# Fitting a nanobody to a bacterial Mop domain

How does a protein grip a surface where charged and oily groups sit side by side? That was the problem posed by our target, a bacterial Mop domain-containing protein. Its site spread acidic, basic and hydrophobic side chains across strands, a helix and a loop. Covering an oily patch is generally favorable, but covering a neighboring charge strips away water, and something has to pay for that.

The target sequence was: MKLSGRNQIPGEVVEIKFGDVVCEVVLQVGENQISGVITRTSVDNMELKIGDRVTALIKATEVSFIK

The starting nanobody was: QVQLQESGGGLVQPGGSLRLSCAASGFTVSTANLYWVRQAPGEGREWVSVIRGKSGKTYYADSVKGRFTIARDNVKNTLYLLMDSLKSDDTAVYYCAANPDPYIQSFSPAHWGQGTQVTVSS

Computed backbone of the complex, before any changes:
């Protein structure tokens, strides 16, 4: 079974909160924000900083809807 | 109380160099997240360079990589931007900004300088 594609949402990094093991990265997407948690090692390897344009990848199974 | 004051801007010819300074008081530059941000007339802000808190790791926008160098002097408590190979596209007001908490980088830095004008023209 193939999942229909991952959600790929481009935006701009507007905040990073650094922890020892993990970081919270906040992405601005139009008028909305997406928050993700990734390892500190990933932030360092990507050389991620505020102002970077990046794409959030979100598995379809992690999306929920409210009406 | 935290204050940031930029200096060193001016008029320079293409291919020239400038050094911008940002004197800081009320916190130590050695552990802060420090930024250079520029804004050309009628344009949004561009995050030019970052020096990260305790590690001192440096980052640059692609538009300036290889030409600009961010540095800090812990004795003088001052942030610098060394700009080489200047182009007309580098014309802007340059601001220094800071998050004194080493664990926070944010587009809403707690503190901003008032800016210094850099003009690159023949």
């Amino acid at each position: 079974m193939k999942l229909s594609g991952r959600n790929q949402i481009p935006g701009e990094v507007v905040e990073i909160k650094f922890g020892d093991v993990v970081c919270e990265v906040v992405l601005q997407v139009g008028e909305n924000q997406i928050s993700g948690v990734i390892t500190r090692t990933s932030v360092d390897n990507m050389e991620l900083k505020i102002g970077d344009r990046v794409t959030a990848l979100i598995k379809a199974t992690e999306v929920s809807f409210i009406k | 109380q935290v204050q940031l004051q930029e200096s060193g801007g001016g008029l320079v010819q293409p291919g020239g160099s400038l050094r911008l300074s940002c004197a800081a008081s009320g916190f130590t530059v050695s552990t802060a997240n420090l930024y250079w941000v520029r804004q050309a007339p009628g344009e949004g802000r561009e995050w030019v360079s970052v020096i990260r808190g305790k590690s001192g790791k440096t980052y640059y926008a692609d538009s300036v990589k290889g030409r600009f160098t961010i540095a800090r002097d812990n004795v003088k408590n001052t942030l610098y931007l060394l700009m080489d190979s200047l182009k007309s596209d580098d014309t802007a007001v340059y601001y220094c900004a800071a998050n004194p908490d080493p664990y926070i980088q944010s587009f809403s830095p707690a503190h901003w300088g008032q800016g210094t004008q850099v003009t690159v023209s023949s």

Numbering runs sequentially along each chain and follows no antibody scheme; CDR1, CDR2 and CDR3 are the nanobody's variable loops. Every structure, and every verdict on whether binding rose, fell or held, was computed rather than measured. A script chose the replacements and made each variant from the running best. At first that was the starting nanobody, which the model could not place reliably on the target.

## Y35I, V50D and Y103I

We begin with a replacement in each loop: Tyr35 and Tyr103 became isoleucine, and Val50 became aspartate. None of the old residues had contacts we could trust. The variant underperformed in silico and was dropped. It had no dependable pose either, so the structures offered no explanation.

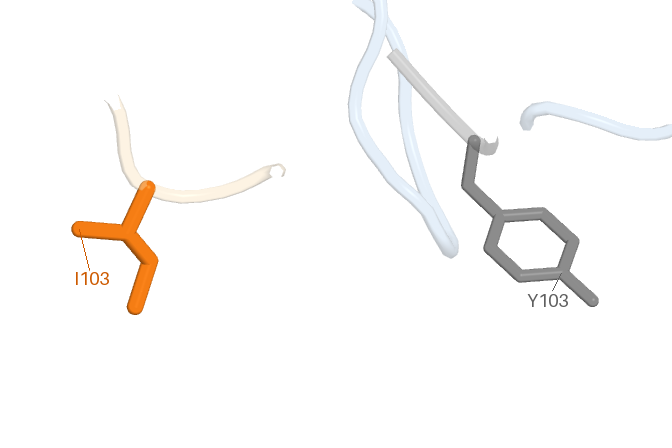
Y103I, with the old binder laid onto the new pose, the old side chain gray and the new orange; target residues, blue in these close-ups, are too distant to draw here. Only one of the repeated predictions is pictured each time, with dashes for its possible hydrogen bonds; the text counts only contacts that most of the models share.

## Y103E and Q105Y

Still without a reliable pose, CDR3 traded Tyr103 for an acidic glutamate and Gln105 for an aromatic tyrosine. Predicted affinity fell. Placement remained uncertain, neither replacement could be singled out, and the starting nanobody stayed the running best.

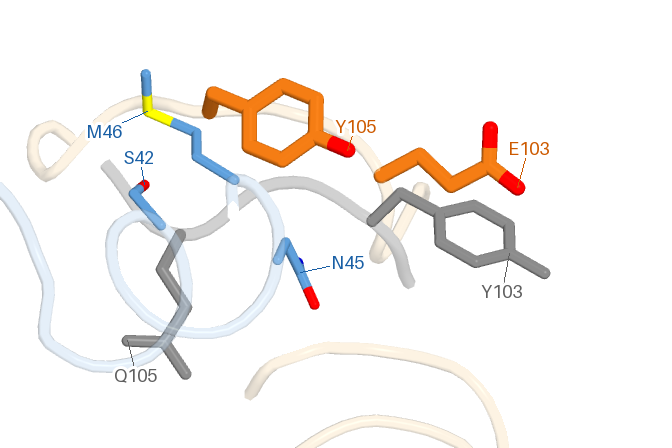
Q105Y and Y103E near target Ser42, Asn45 and Met46, with the old binder laid onto the new pose.

## R52L

In CDR2, the positively charged Arg52, whose contacts were unknown, gave way to leucine. This variant was more likely to bind, by the model, and became the running best. The nanobody now had a credible pose, yet Leu52 made no consistent contact with the target. Its contacts therefore did not explain the gain, which may have been indirect and dependent on neighboring residues.

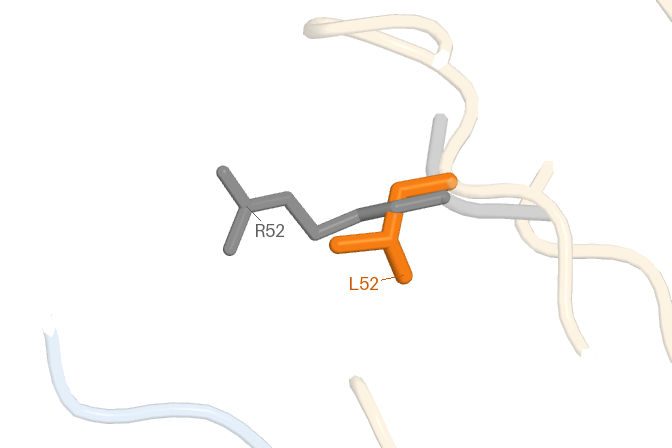
R52L, with the old binder laid onto the new pose and no target residue near enough to draw.

## Y103V

Tyr103 in CDR3 lay against target Phe18, and their backbones shared a hydrogen bond. Replacing it with valine was predicted to diminish binding sharply, so tyrosine stayed. The variant had no reliable pose. Valine has the same backbone groups, which suggests that the side chain mattered, through either its packing or its influence on loop shape.

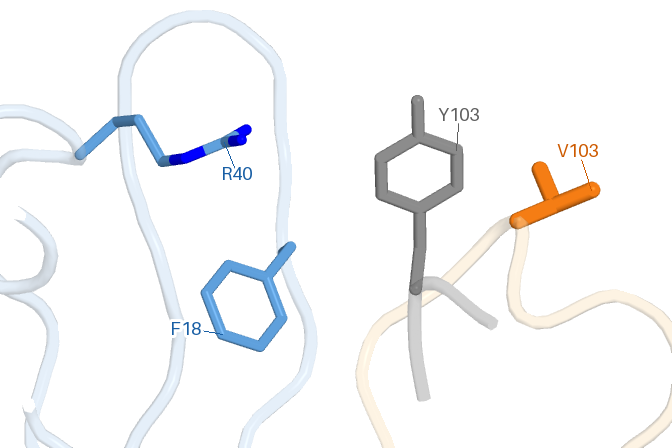
Y103V beside target Phe18 and Arg40, with the variant laid onto the earlier design's pose.

## K54M and S55D

Next, Lys54 became methionine and Ser55 became aspartate. Neither of these CDR2 residues had kept a steady hold on the target. The pair was expected to enhance affinity, and both were carried forward. Met54 settled against target Phe18, while Asp55 found no regular partner. The new hydrophobic contact may have helped, as may a less positive loop near target Arg40, but this variant could not separate the two.

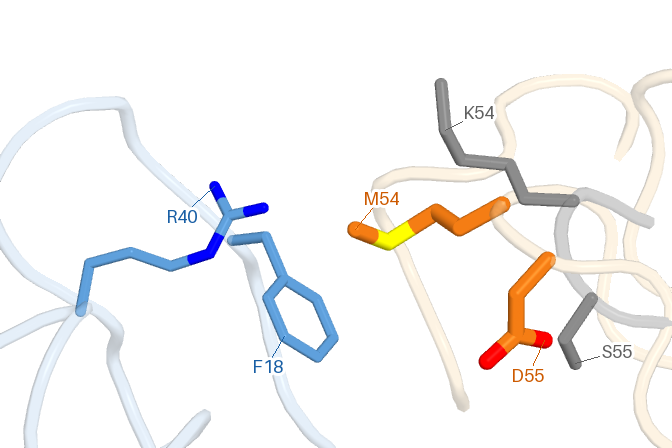
K54M and S55D with target Phe18 and Arg40.

## Y103K, S106R and F107W

Back in CDR3, lysine replaced Tyr103, the partner of target Phe18. Arginine replaced Ser106, which hydrogen-bonded to target Glu15. Tryptophan replaced Phe107, which touched target Val14, Ile50 and Gly51 and paired its backbone with that valine. Predicted affinity fell steeply, and the variant was set aside. No trustworthy pose survived, perhaps because so much bulk and charge disturbed a loop lying close along a target strand.

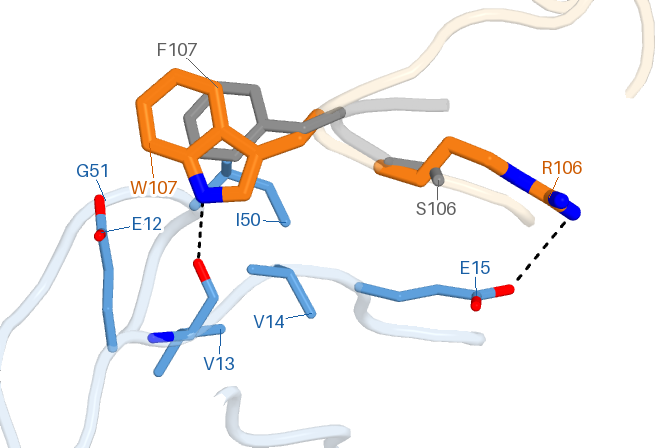
F107W and S106R with target Glu12 through Glu15, Ile50 and Gly51.

## P109G

Pro109, farther along CDR3, had no lasting target contact. Swapping this rigid residue for flexible glycine left predicted affinity about the same, and proline was retained. Gly109 made no steady contact either. Elsewhere, binder Trp47 gained packing and a hydrogen bond with target Gly51, and binder Gln105 bonded to the backbone of target Ile50. Meanwhile, binder Ser106 lost its bond to target Glu15, and binder Phe107 left target Gly51. These shifts may simply have cancelled.

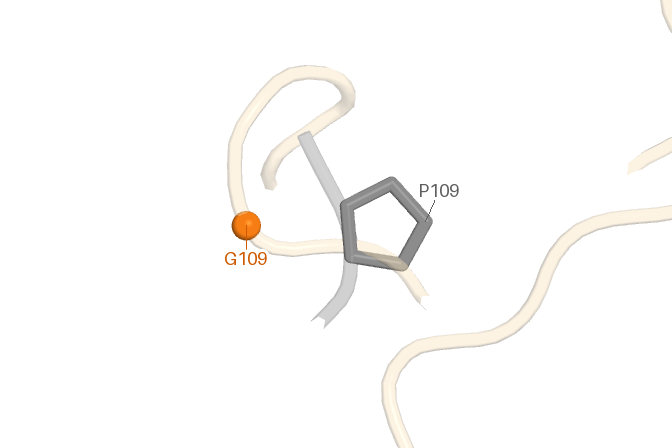
P109G, with no target residue close enough to draw.

## M54D

Met54, resting on target Phe18, was exchanged for aspartate. The variant badly underperformed in silico and was discarded. The model could no longer position it with confidence. A short, charged side chain is a poor companion for an aromatic ring, and placing it beside binder Asp55 may also have strained the loop.

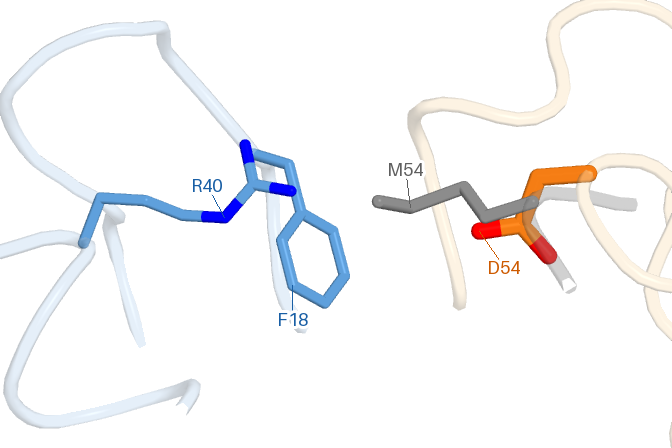
M54D with target Phe18 and Arg40.

## Y103H and F107M

Here histidine replaced Tyr103, against target Phe18, and methionine replaced Phe107, against target Val14, Ile50 and Gly51. Together they were expected to reduce affinity, so the running best stood. His103 kept the tyrosine's packing and backbone bond. Met107 kept its own backbone bond and touched target Glu12, Val14 and Ile50. With so much preserved, the contacts did not reveal the cause.

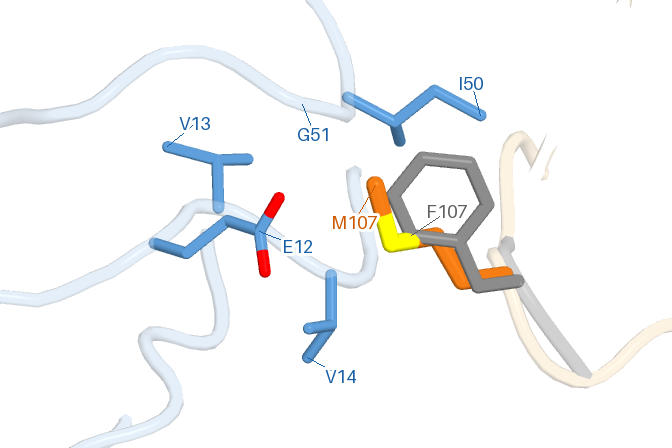
F107M with target Glu12, Val13, Val14, Ile50 and Gly51.

## M54G

This variant put glycine in place of Met54, the CDR2 neighbor of target Phe18. By the model, it was far less likely to bind, and methionine stayed. The pose became uncertain. As with aspartate, this version of CDR2 seemed to need its contact with the ring, although glycine's flexibility could also have contributed.

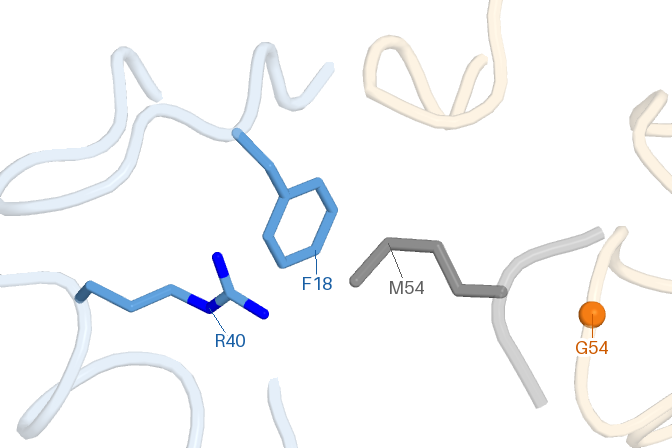
M54G near target Phe18 and Arg40, with the variant laid onto the earlier design's pose.

## S106Y

Ser106 nestled against target Glu15 and hydrogen-bonded to it. Tyrosine offered a hydroxyl too, at the end of a ring. The replacement was predicted to diminish binding greatly and was rejected. No dependable pose emerged. Because P109G had lost the same hydrogen bond with little net effect, crowding seemed the likelier explanation.

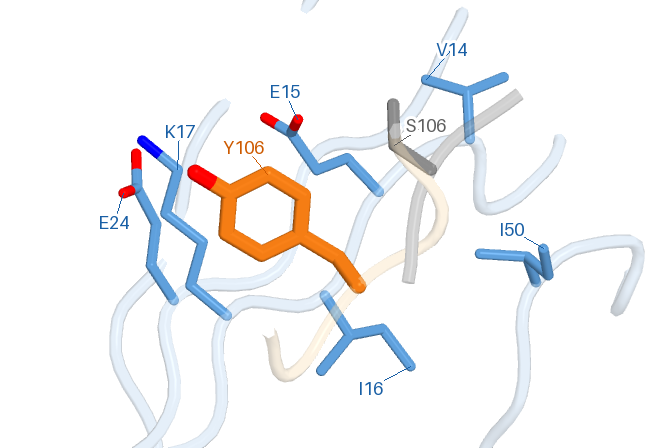
S106Y among target Val14 through Lys17, Glu24 and Ile50, with the variant laid onto the earlier design's pose.

## M54S, Y103K and F107L

Met54 and Tyr103, both touching target Phe18, became serine and lysine, while Phe107, over target Val14 and Ile50, became leucine. Predicted affinity plunged, and none was kept. The model found no convincing placement. Hydrophobic packing may have weakened in both loops at once, but the blame could not be divided.

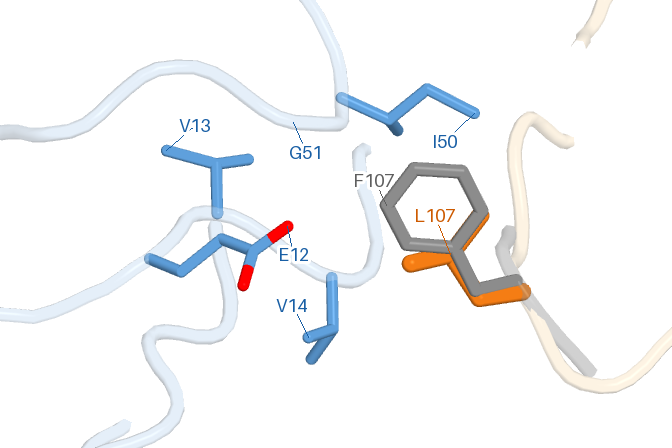
F107L with target Glu12, Val13, Val14, Ile50 and Gly51.

## L52R, M54S and Y59N

Now consider CDR2 alone. Leu52, without a steady partner, returned to arginine; Met54, on target Phe18, became serine; and Tyr59, on target Lys49, became asparagine. The variant outperformed the running best in silico and took its place.

Arg52 lay against target Phe18 and formed a salt bridge with target Asp44, although it came near the like charge of target Arg40. Ser54 hydrogen-bonded to that target arginine, and Asn59 touched target Glu47 and Lys49. In the binder's framework, Trp47 gained contacts with target Lys49, Ile50 and Gly51. In CDR3, Tyr103 lost its packing on target Phe18, and Ser106 its bond to target Glu15.

Plausibly, Arg52 took over the covering of the ring, freeing position 54 for a polar role. No replacement was tested alone here, but arginine's value apparently depended on its neighbors.

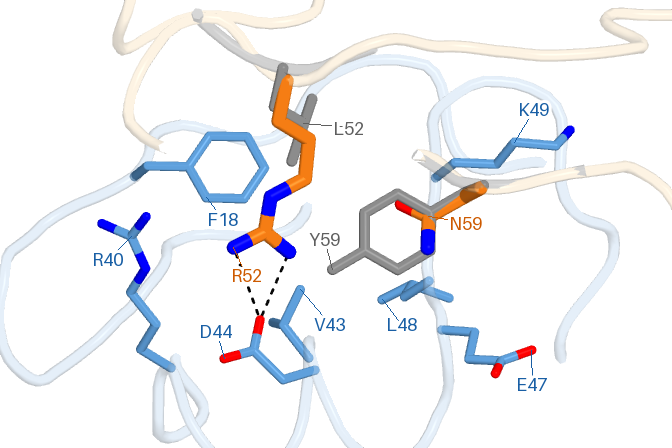
L52R and Y59N with target residues including Phe18, Arg40, Asp44, Glu47 and Lys49, the old binder laid onto the new pose.

## F107M

Phe107 now touched target Glu12, Val14, Ile50 and Gly51, with its backbone still bonded to the valine. Methionine, introduced alone this time, was predicted to boost binding and was carried forward. Met107 kept all those contacts except the glycine. Nearby, binder Ile104 gained packing against target Glu15, and binder Ser106 recovered its hydrogen bond there. A flexible hydrophobic chain may have let the loop sit better. That cast suspicion on histidine in the earlier Y103H and F107M pair, although the background had changed.

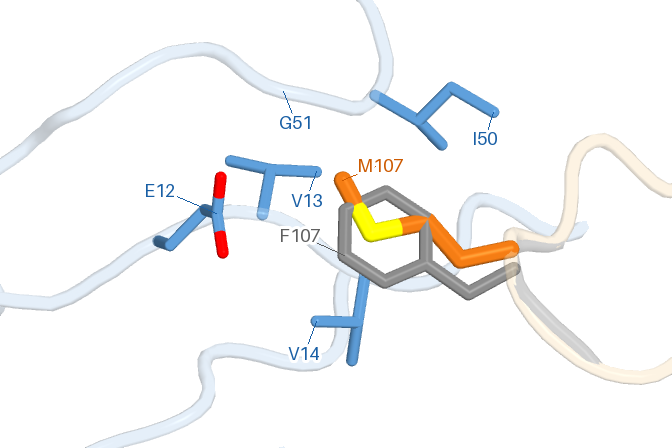
F107M beside target Glu12, Val13, Val14, Ile50 and Gly51.

## I104L and M107I

Both of these replacements kept hydrophobic character. Ile104, on target Glu15, became leucine, and Met107, on target Glu12, Val14 and Ile50, became isoleucine. The variant was less likely to bind, by the model, and was dropped. Leu104 held its contact, but Ile107 no longer reached target Glu12. Binder Ser106 also let go of target Glu15, and binder Gln105 stopped packing against target Ile50. Side-chain shape, at either position, probably affected how the whole stretch lay.

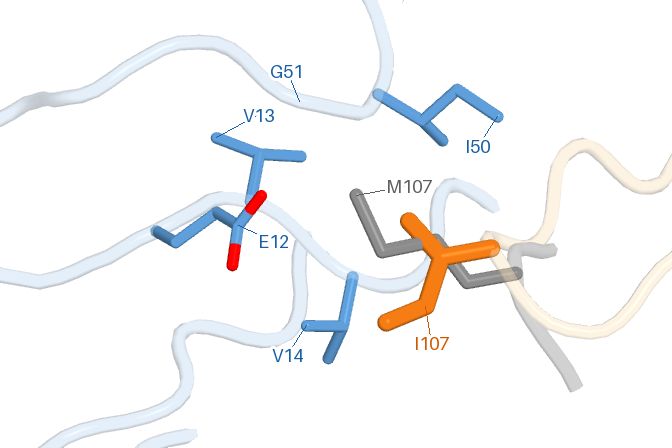
M107I with target Glu12, Val13, Val14, Ile50 and Gly51.

## N59Y and Q105I

Asn59, against target Lys49, went back to tyrosine, and Gln105 became isoleucine. The glutamine had paired backbones with target Ile16, touched target Phe18 and Ile50, and hydrogen-bonded to the latter's backbone. These replacements were expected to reduce affinity severely and were not kept. The pose was no longer reliable. Isoleucine's side chain cannot hydrogen-bond, which offered one explanation, though tyrosine may also have fitted the remodelled CDR2 poorly.

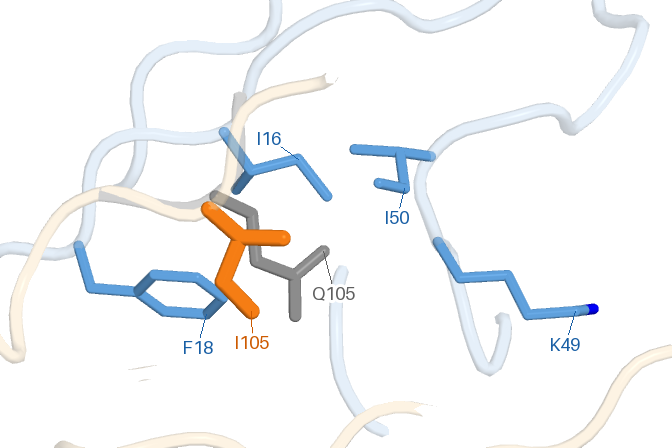
Q105I with target Ile16, Phe18, Lys49 and Ile50.

## Q105W and S106A

Tryptophan now replaced Gln105, which linked target Ile16, Phe18 and Ile50, and alanine replaced Ser106, the partner of target Glu15. In silico, the variant underperformed by a wide margin, leaving the running best unchanged. It could not be placed with confidence. The large ring, the loss of amide and hydroxyl groups, or both could have been responsible.

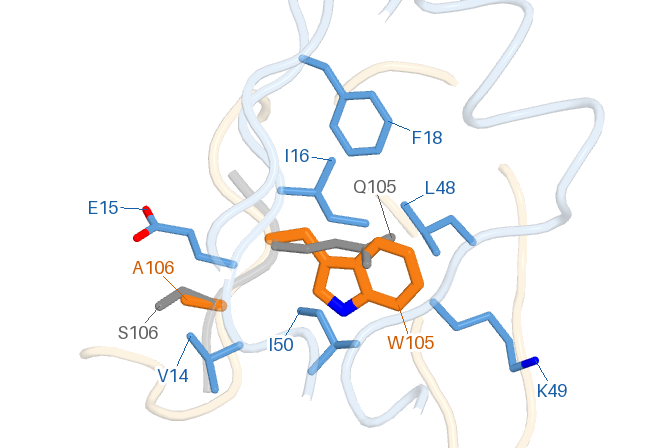
Q105W and S106A with target residues including Glu15, Ile16, Phe18 and Ile50.

## Y35F, S54Y and Y103R

In CDR1, Tyr35, which leaned on target Ile50, became phenylalanine. Ser54, bonded to target Arg40, became tyrosine, and Tyr103, backbone-paired with target Phe18, became arginine. Predicted affinity fell a long way, and all three were discarded. There was no dependable pose to inspect. Added bulk or positive charge near target Arg40 was a possible cause, but the CDR1 replacement could not be cleared.

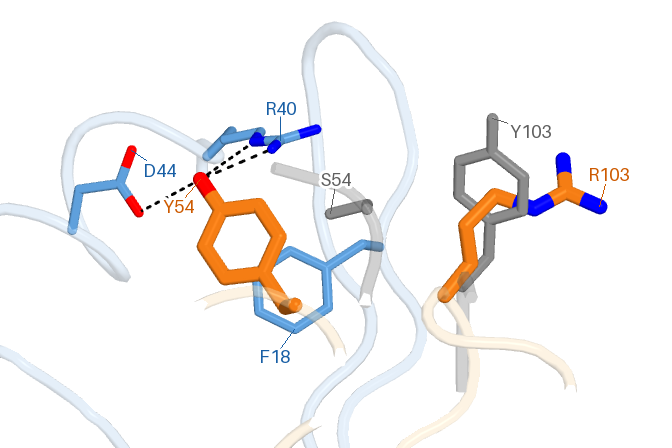
Y103R and S54Y with target Phe18, Arg40 and Asp44.

## R52K

Arg52 covered target Phe18 and formed a salt bridge with target Asp44, close to target Arg40. Lysine preserved its positive charge. The replacement was predicted to diminish binding drastically, so arginine stayed. The variant lacked a reliable pose. Charge alone was apparently insufficient: arginine reaches farther, and its flat guanidinium group suits both aromatic rings and carboxylates.

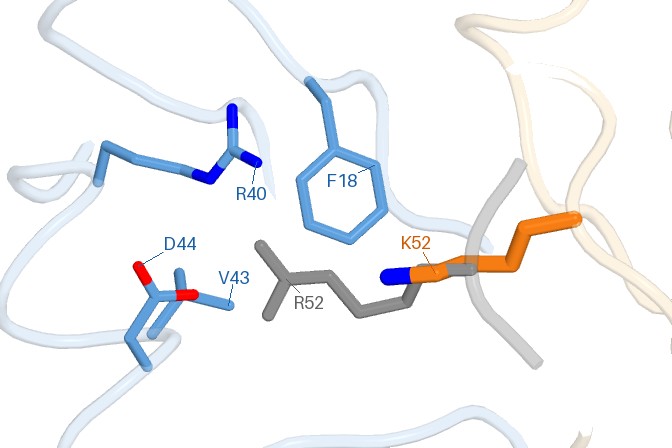
R52K with target Phe18, Arg40, Val43 and Asp44.

## The overall best: K54S, S55D, Y59N and F107M

The overall best was the variant produced by the lone F107M replacement. It far outperformed the starting nanobody in silico, and its interface was modelled with confidence.

Its sequence was: QVQLQESGGGLVQPGGSLRLSCAASGFTVSTANLYWVRQAPGEGREWVSVIRGSDGKTNYADSVKGRFTIARDNVKNTLYLLMDSLKSDDTAVYYCAANPDPYIQSMSPAHWGQGTQVTVSS

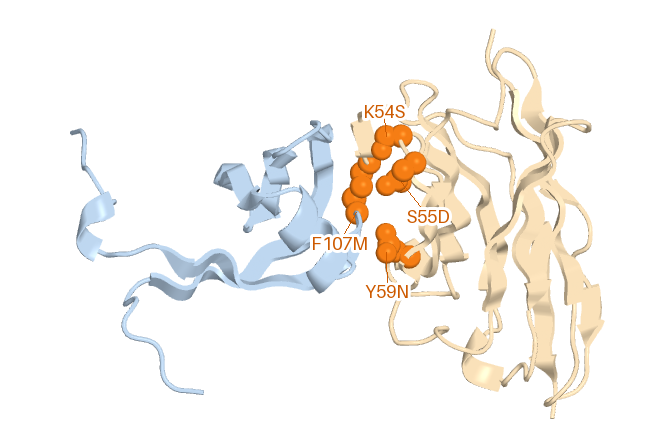
The whole final complex, with the target pale blue, the binder pale orange and the side chains that differ from the start as orange spheres.

## What this target wanted from a binder

First, the predictions favored a CDR3 laid along a target strand, with the backbones of binder Tyr103, Gln105 and Met107 bonded to target Phe18, Ile16 and Val14, respectively. They preferred tyrosine to valine at 103, small serine to tyrosine at 106, and flexible methionine to phenylalanine at 107. Isoleucine at 104 and a hydrogen-bonding glutamine at 105 also looked worth keeping, though they were only changed in combination.

Second, they favored a CDR2 that covered target Phe18 and answered the helix's charges. Binder Arg52 met both that ring and target Asp44, while binder Ser54 and Asp55 engaged target Arg40 through a hydrogen bond and a salt bridge. Binder Tyr35, Trp47, Val50 and Asn59 gathered around target Lys49 through Gly51, and binder Lys65 formed a salt bridge with target Glu47, although none of these supporting positions was tested alone.

The predictions argued against lysine at binder position 52, bulk at 106, and stripping CDR2 of its contact with target Phe18 without supplying another. Matching charge or oiliness was not enough for them: they favored side chains whose length and shape also suited the target and the surrounding loop.